Target: DUF1659 domain-containing protein from Planctomycetota.

Target sequence: MSSPSRKPERVFRIGFVSASVFAHEIDNDNGGKRTLRSVNLQKRYLDGEEVKYTSSFNLAELPQAIRVLKLAADYVESCESQVALSE

Starting minibinder sequence: STFLERALEAIDNGEADEFYEREVKDALAQAGFQPDDDARYVLAEAEQFSIEDAEEYGGEALFEFIRKGKMTKEEATKLFDEMMKKVKARQ

Computed backbone of the complex, before any changes:
Amino acid sequence: MSSPSRKPERVFRIGFVSASVFAHEIDNDNGGKRTLRSVNLQKRYLDGEEVKYTSSFNLAELPQAIRVLKLAADYVESCESQVALSE
Amino acid sequence: STFLERALEAIDNGEADEFYEREVKDALAQAGFQPDDDARYVLAEAEQFSIEDAEEYGGEALFEFIRKGKMTKEEATKLFDEMMKKVKARQ
Repeated sequence: MSSPSRKPERVFRIGFVSASVFAHEIDNDNGGKRTLRSVNLQKRYLDGEEVKYTSSFNLAELPQAIRVLKLAADYVESCESQVALSE
Repeated sequence: STFLERALEAIDNGEADEFYEREVKDALAQAGFQPDDDARYVLAEAEQFSIEDAEEYGGEALFEFIRKGKMTKEEATKLFDEMMKKVKARQ
């Protein structure tokens, strides 16, 4: 048995390629809290009836991977700007 | 009651579009849900989550499949129950 996966806070998807954003709360040196975001880029596919994931992309999939990663990056940057402004 | 049970009540009451706008639209957008997704992809993803997250996301997605006419209420209920059984068995 394994621990449940965390649900991403945001997913950007084009076709079978996705960039999932995960948020982690961490403690600041000043005693406050900060959110750190990470991005997981993957492709989903069927192997028979089983859904599987890979980080390997063929040539036709690279534009999709670039696009979802750009969207995820813009999202994360937007989140960082919002925290700075709300301070 | 589960998210899907509340969603099915909304459908039965003729309130499916209002329920979508209030409870489902933003959540599915944030999750990267695609209206033409094969349900197998969505449920396989939901099965990896906690009981609470799987119940909510699976319910949201299955509701949208029903609302779009891609799935009957009976099919969605069956798939939901199968998903939740797998999620609970992982614990």

The binding verdicts here are computed from predicted structures, and nothing is measured.

It seems that A31I, Q34N and Q48Y, placed in the starting design as the first baseline, are strongly unfavorable to predicted binding. Binder Ile31 rests against target Val11 and makes a backbone hydrogen bond to target Arg13, both of which Ala31 only grazes. However, binder Gln30 and Phe49 lose their packing against target Arg10 and Arg6, respectively, which may outweigh the gain.

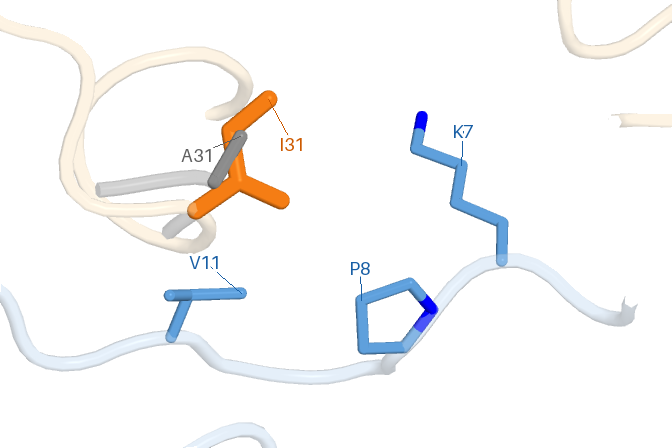
A31I with target Lys7, Pro8 and Val11, showing the old side chain in gray, the new one in orange and target residues in blue. These views use one predicted model apiece and draw its polar contacts as dashes; a bond that most other predictions lack is treated as absent in the text.

Predicted binding verdict, Y41V, D53E and R90F in the binder: much worsened. The variant has no reliable placement on the target. In the baseline, binder Tyr41 lies against target Phe16, Arg44, Tyr45, Leu46 and Val51. A small valine plausibly cannot cover that patch, though the other substitutions may contribute.

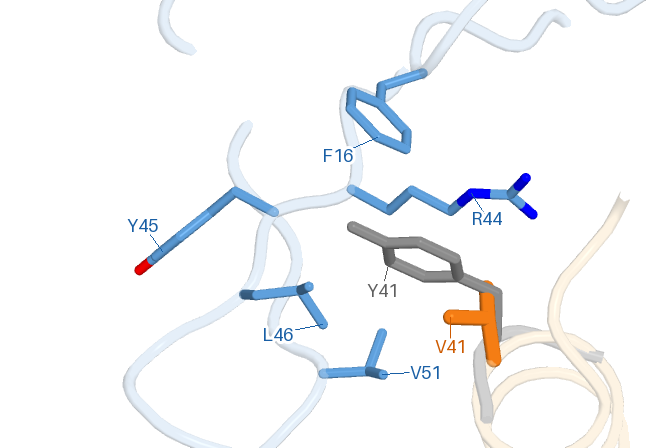
Y41V with target Phe16, Arg44, Tyr45, Leu46 and Val51.

The A44G, E45M, D53F variant is set against the baseline, and its computed binding is far inferior. No dependable complex emerges. Glycine removes the binder methyl group that meets target Val51, methionine cannot keep the salt bridge to target Arg13, and phenylalanine replaces an acid beside target Lys7. Any of these could matter.

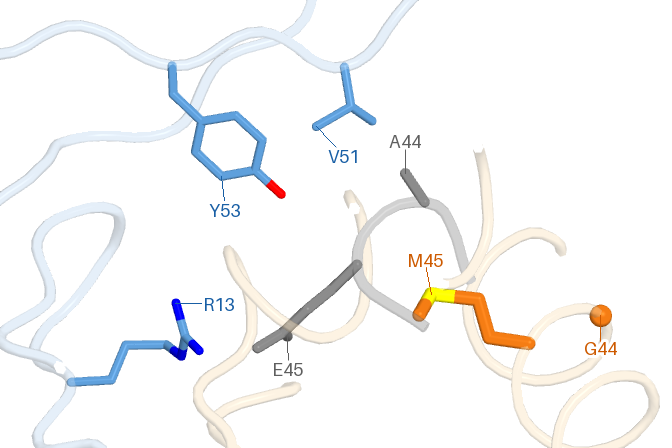
E45M and A44G laid onto the baseline pose, with target Arg13, Val51 and Tyr53.

The variant carrying G32Y and R40Y is predicted to bind much less tightly than the baseline. Its position on the target is uncertain. Binder Gly32 makes a backbone hydrogen bond to target Arg13 from a loop that may need glycine's flexibility, and replacing binder Arg40 removes the charge that pairs with target Glu49.

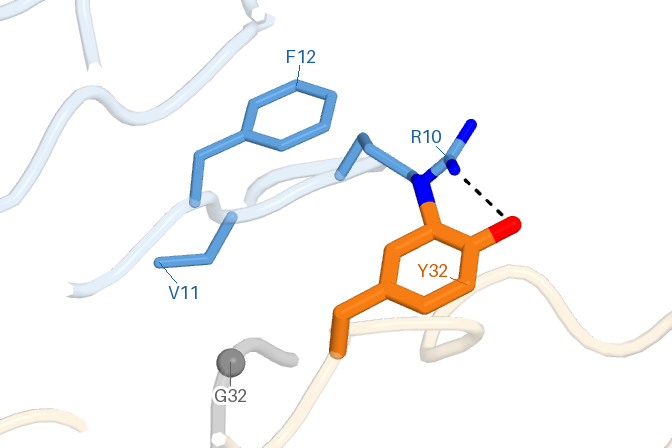
G32Y with target Arg10, Val11 and Phe12.

Flagging F3E with Q48Y: predicted to be far looser than the baseline. Binder Phe3 has no lasting target contact, and binder Gln48 bonds to target Ser5 through its backbone, so the old contacts explain little and the new ones are unresolved. Q48Y recurs from the first variant, but again has company.

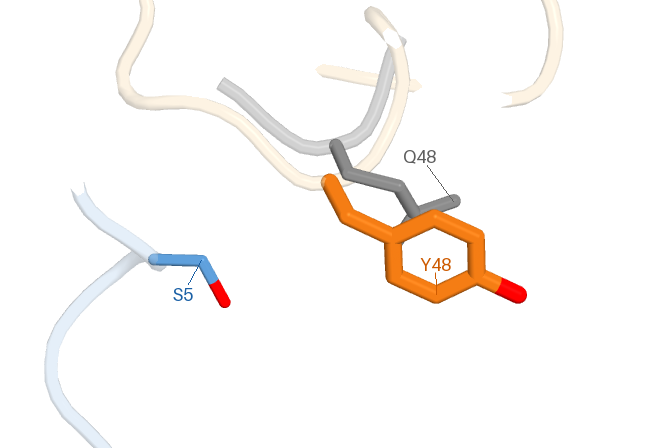
Q48Y with target Ser5.

The Q34W and R90L pair greatly hurts modelled binding. Neither new residue holds a steady target contact, whereas binder Arg90 hydrogen-bonds to the backbone of target Ser3 and leans on target Pro4. Binder Gln48 also trades its backbone bond with target Ser5 for a bond to target Tyr53. A poorer hold on the target's N-terminal loop is a plausible cause.

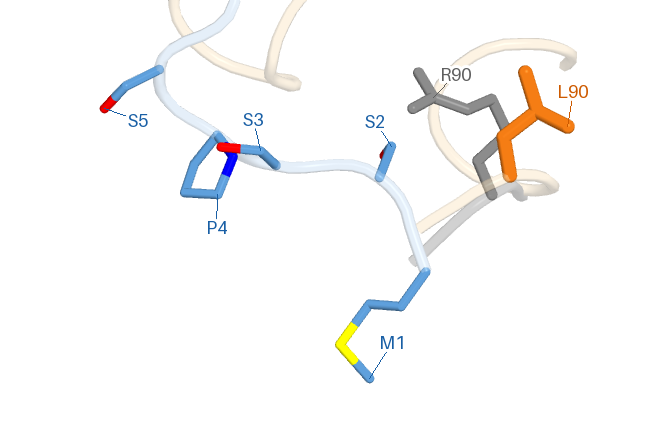
R90L with target Met1 through Ser5.

It seems that Q48S and S50V, placed in the baseline, are favorable to predicted binding. Binder Ser48 keeps the backbone bond to target Ser5. Where binder Ser50 meets only target Pro4, Val50 covers target Pro4, Ser5 and Arg6 and adds its own backbone bond to Ser5. Binder Phe49 leaves target Arg6, which now forms salt bridges with binder Glu52 and Asp53, and Asp53 also bonds to the backbone of target Lys7. Valine's preference for an extended backbone may help align the chains, though neither substitution is tested alone. Both enter the baseline.

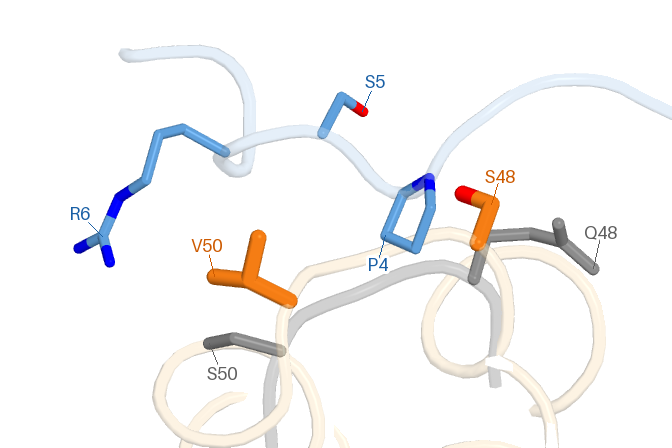
S50V and Q48S with target Pro4, Ser5 and Arg6.

Predicted binding verdict, Q30M, D37E and R40K: much worsened. The model cannot place this binder with confidence. Binder Asp37 and Arg40 pair with target Arg44 and Glu49 in the baseline, and their replacements keep both charges. Side-chain reach may therefore matter, or methionine may be a poor neighbor for target Arg10.

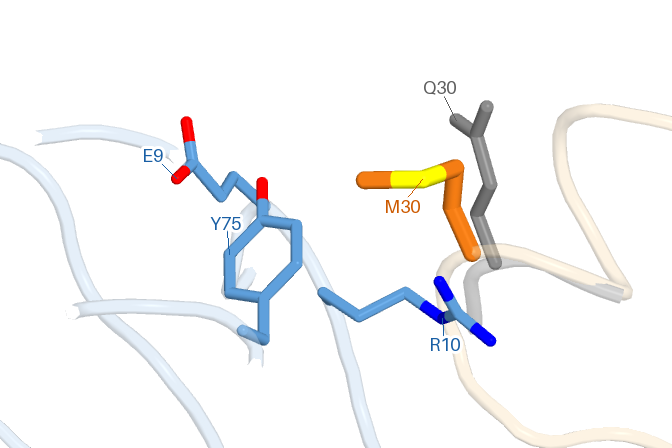
Q30M laid onto the baseline pose, with target Glu9, Arg10 and Tyr75.

The Q30L, G32P, E45Q variant is compared with the baseline, and its modelled binding is far inferior. No clear docking arrangement is found. Proline restricts the backbone where binder Gly32 bonds to target Arg13, and glutamine removes the charge that binder Glu45 offers the same arginine. Both links may suffer together.

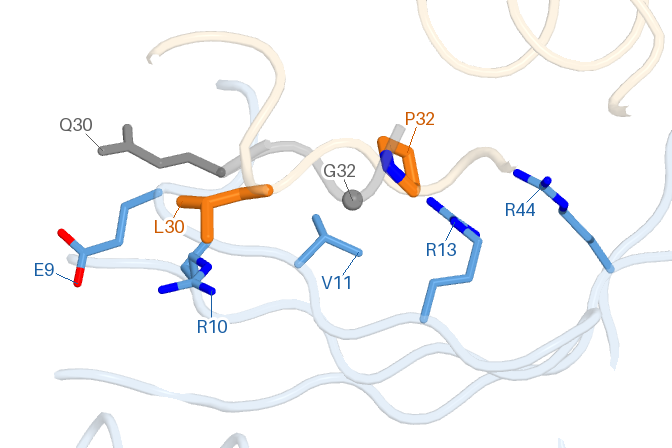
Q30L and G32P laid onto the baseline pose, with target Arg10, Val11 and Arg13.

With Y41M and E60V, the complex is predicted to be much less tight than the baseline's. Binder Met41 reaches the same target residues as tyrosine, so the contacts offer no full explanation. The aromatic ring may fit better. Target Lys7 also loses a glancing contact with binder Glu60 and a salt bridge with binder Glu56, although polar contacts appear elsewhere.

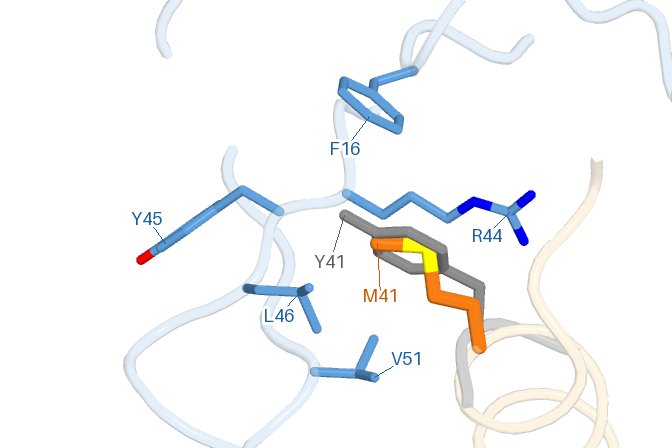
Y41M with target Phe16, Arg44, Tyr45, Leu46 and Val51.

Flagging A29W, S48T and D53A: expected to be far looser than the baseline. The variant's contacts cannot be read reliably. Alanine lacks the carboxylate with which binder Asp53 engages target Arg6, a plausible cost, while tryptophan adds bulk near target Arg10 and Val11.

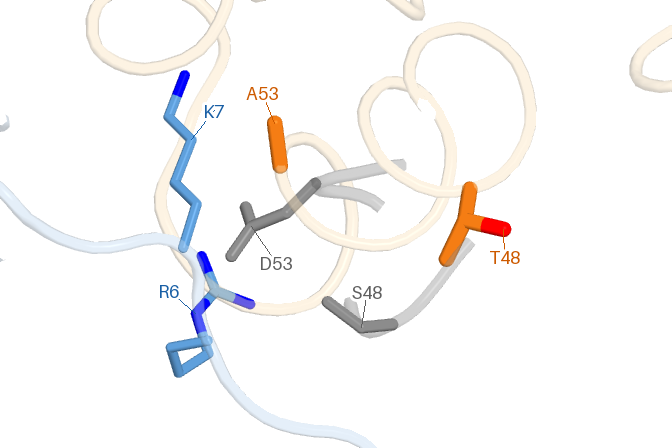
S48T and D53A laid onto the baseline pose, with target Arg6 and Lys7.

The combination of R40Y, E45V and F49T severely hurts predicted binding. It yields no trustworthy pose. The binder gives up the charges that pair with target Glu49 and Arg13, along with the ring that lies against target Lys7 and Pro8, so the damage may be spread across the interface.

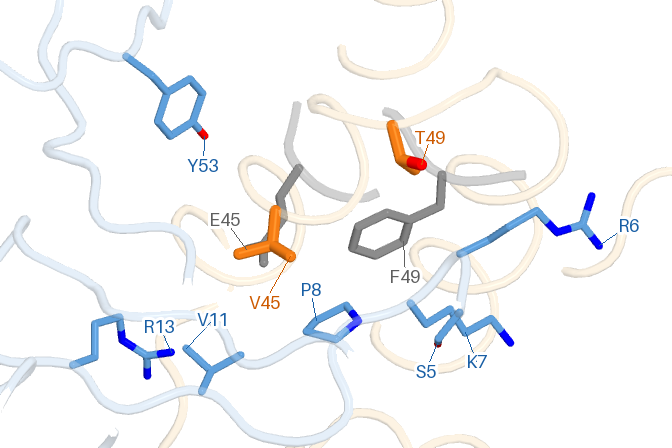
F49T and E45V with target Lys7, Pro8, Val11 and Arg13.

It seems that A29E and Q30E, placed in the baseline, are roughly inconsequential for predicted binding. Binder Glu29 gains a backbone hydrogen bond to target Arg10, and binder Glu30 keeps glutamine's contacts with target Arg10 and Val11. Target Lys7 gains packing from binder Tyr57 but loses its salt bridge with binder Glu56. These shifts may cancel, and the baseline stays unchanged.

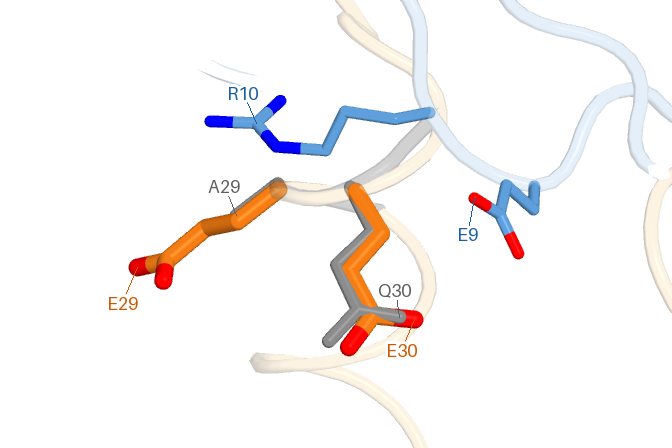
Q30E and A29E with target Glu9 and Arg10.

Computed binding verdict, Y41V, V50D and L79I: much worsened. Binder Val41 no longer reaches target Phe16 or Tyr45. Binder Asp50 keeps the backbone bond to target Ser5 but packs only against target Pro4, and the salt bridges to target Arg6 and Lys7 disappear. Binder position 79 has no steady target contact either way, so the losses around the other two sites are the likelier cause.

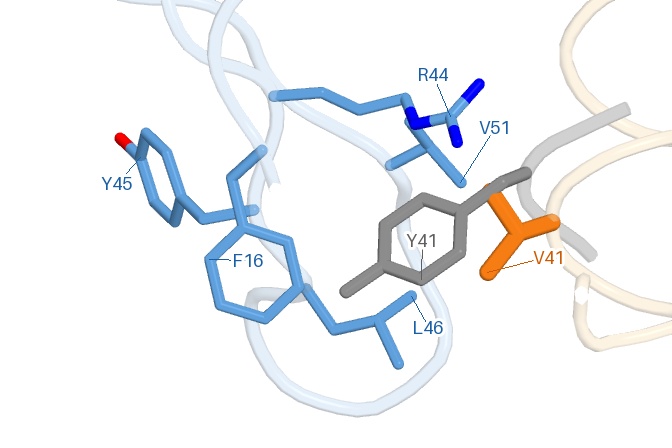
Y41V with target Phe16, Arg44, Tyr45, Leu46 and Val51.

The A29E, Q30E, Q34N variant is set against the baseline, and its predicted binding is superior. Binder Glu30 retains the contacts with target Arg10 and Val11, Glu29 only brushes that arginine, and Asn34 has no stable target partner. Binder Ala31 gains a backbone bond to target Arg13, while binder Glu52 and Glu56 lose their salt bridges. Since A29E and Q30E together are about neutral, Q34N appears to make the difference in this setting, perhaps by reshaping its loop. The contacts do not settle why, as the Ala31 bond also appears in poorer variants. All three substitutions enter the baseline.

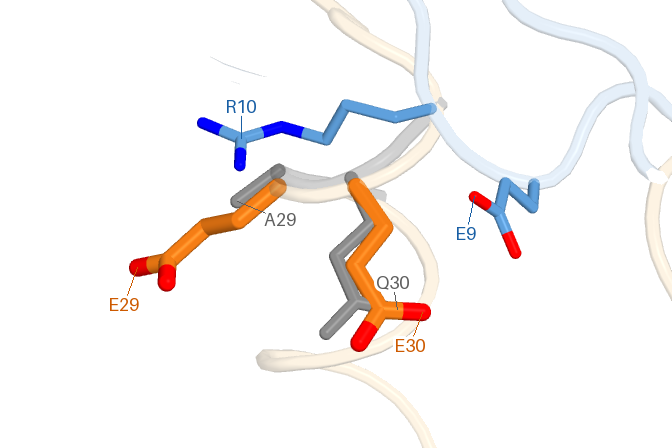
Q30E and A29E with target Glu9 and Arg10.

The variant with Y41Q and A44Y is expected to bind much less tightly than the baseline. It finds no well-defined seat on the target. Glutamine replaces the broad ring of binder Tyr41, and the new tyrosine may be too large for the spot where binder Ala44 meets target Val51.

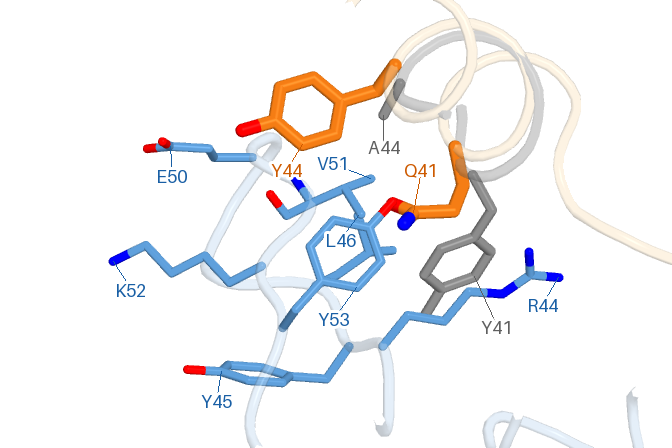
Y41Q and A44Y laid onto the baseline pose, with target Arg44, Tyr45, Leu46, Val51 and Tyr53.

Flagging A31G, F49R and V50M: modelled as far looser than the baseline. Binder Gly31 preserves the backbone bond to target Arg13. Binder Arg49 still meets target Pro8 but loses target Lys7, possibly through charge repulsion. Binder Met50 retains only target Pro4, giving up valine's wider packing and backbone bond. New bonds from binder Ser48 to target Ser5 apparently do not compensate.

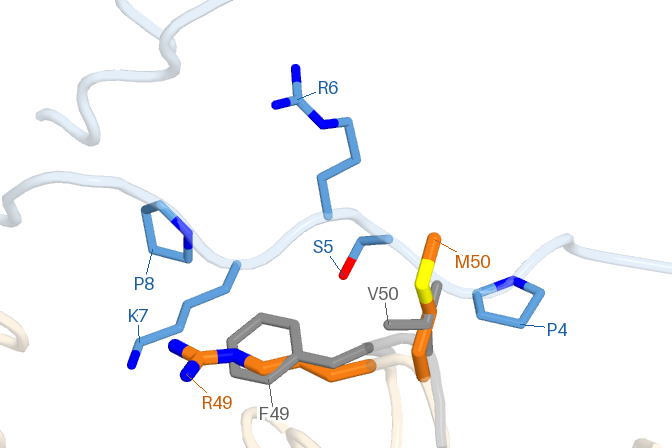
F49R and V50M with target Pro4 through Pro8.

The combination of E30N, Y41M and E45W greatly hurts computed binding. Binder Asn30 keeps the existing contacts, but binder Met41 loses target Arg44 and Tyr45. Binder Trp45 exchanges the salt bridge with target Arg13 for packing against target Pro8 and Val11, and binder Arg40 parts from target Glu49. The added nonpolar contact seems insufficient to repay these losses.

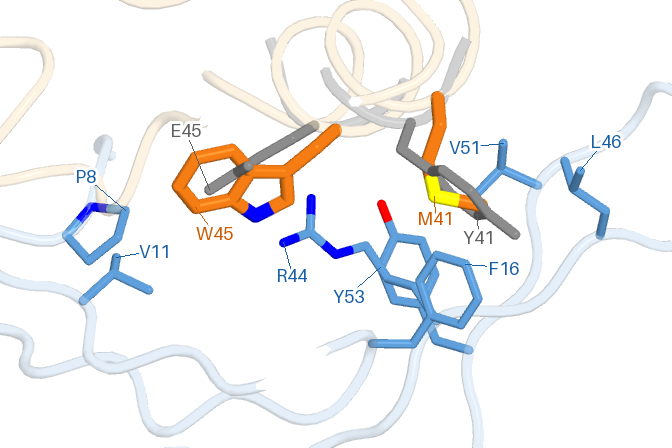
Y41M and E45W with target Pro8, Val11, Phe16, Arg44, Leu46 and Val51.

The best design overall carries A29E, Q30E, Q34N, Q48S and S50V. It is predicted to bind far better than the start, and its interface is modelled with confidence.

Final sequence: STFLERALEAIDNGEADEFYEREVKDALEEAGFNPDDDARYVLAEAESFVIEDAEEYGGEALFEFIRKGKMTKEEATKLFDEMMKKVKARQ

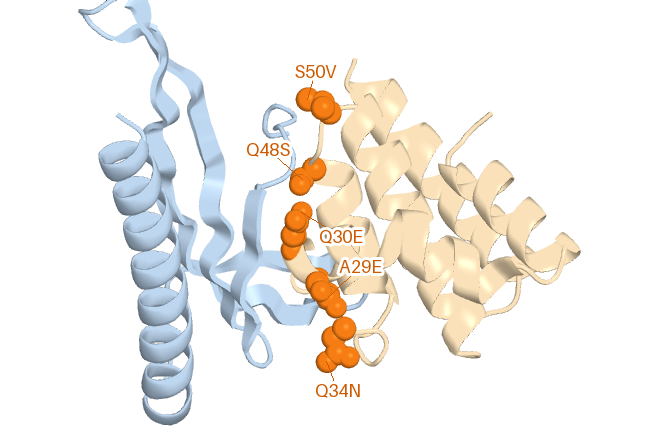
The final complex, with the target in pale blue, the binder in pale orange and side chains that differ from the start as orange spheres.

Against the target's strands, the predictions favor a broad aromatic side chain with a small neighbor: binder Tyr41 over target Phe16, Arg44, Tyr45, Leu46 and Val51, and binder Ala44 against that valine. Matched charges surround them, with binder Asp37, Arg40 and Glu45 pairing with target Arg44, Glu49 and Arg13, respectively. Binder residues 30 to 32 supply backbone bonds to target Val11 and Arg13. Glutamine or glutamate suits position 30, glycine suits 32, and asparagine at 34 is favored alongside binder Glu29 and Glu30.

Along the target's N-terminal loop, the predictions favor binder Ser48 and Val50 pairing with the backbone of target Ser5, the ring of binder Phe49 against target Lys7 and Pro8, and the short acid of binder Asp53 engaging target Arg6 and Lys7. Binder Tyr57 and Arg90 add packing against target Lys7 and Met1.

The predictions disfavor variants that replace binder Tyr41 or Phe49, disturb the matched charges, resize Ala44, or put tyrosine or proline at position 32. Those substitutions always come with others, so their individual costs remain inferences.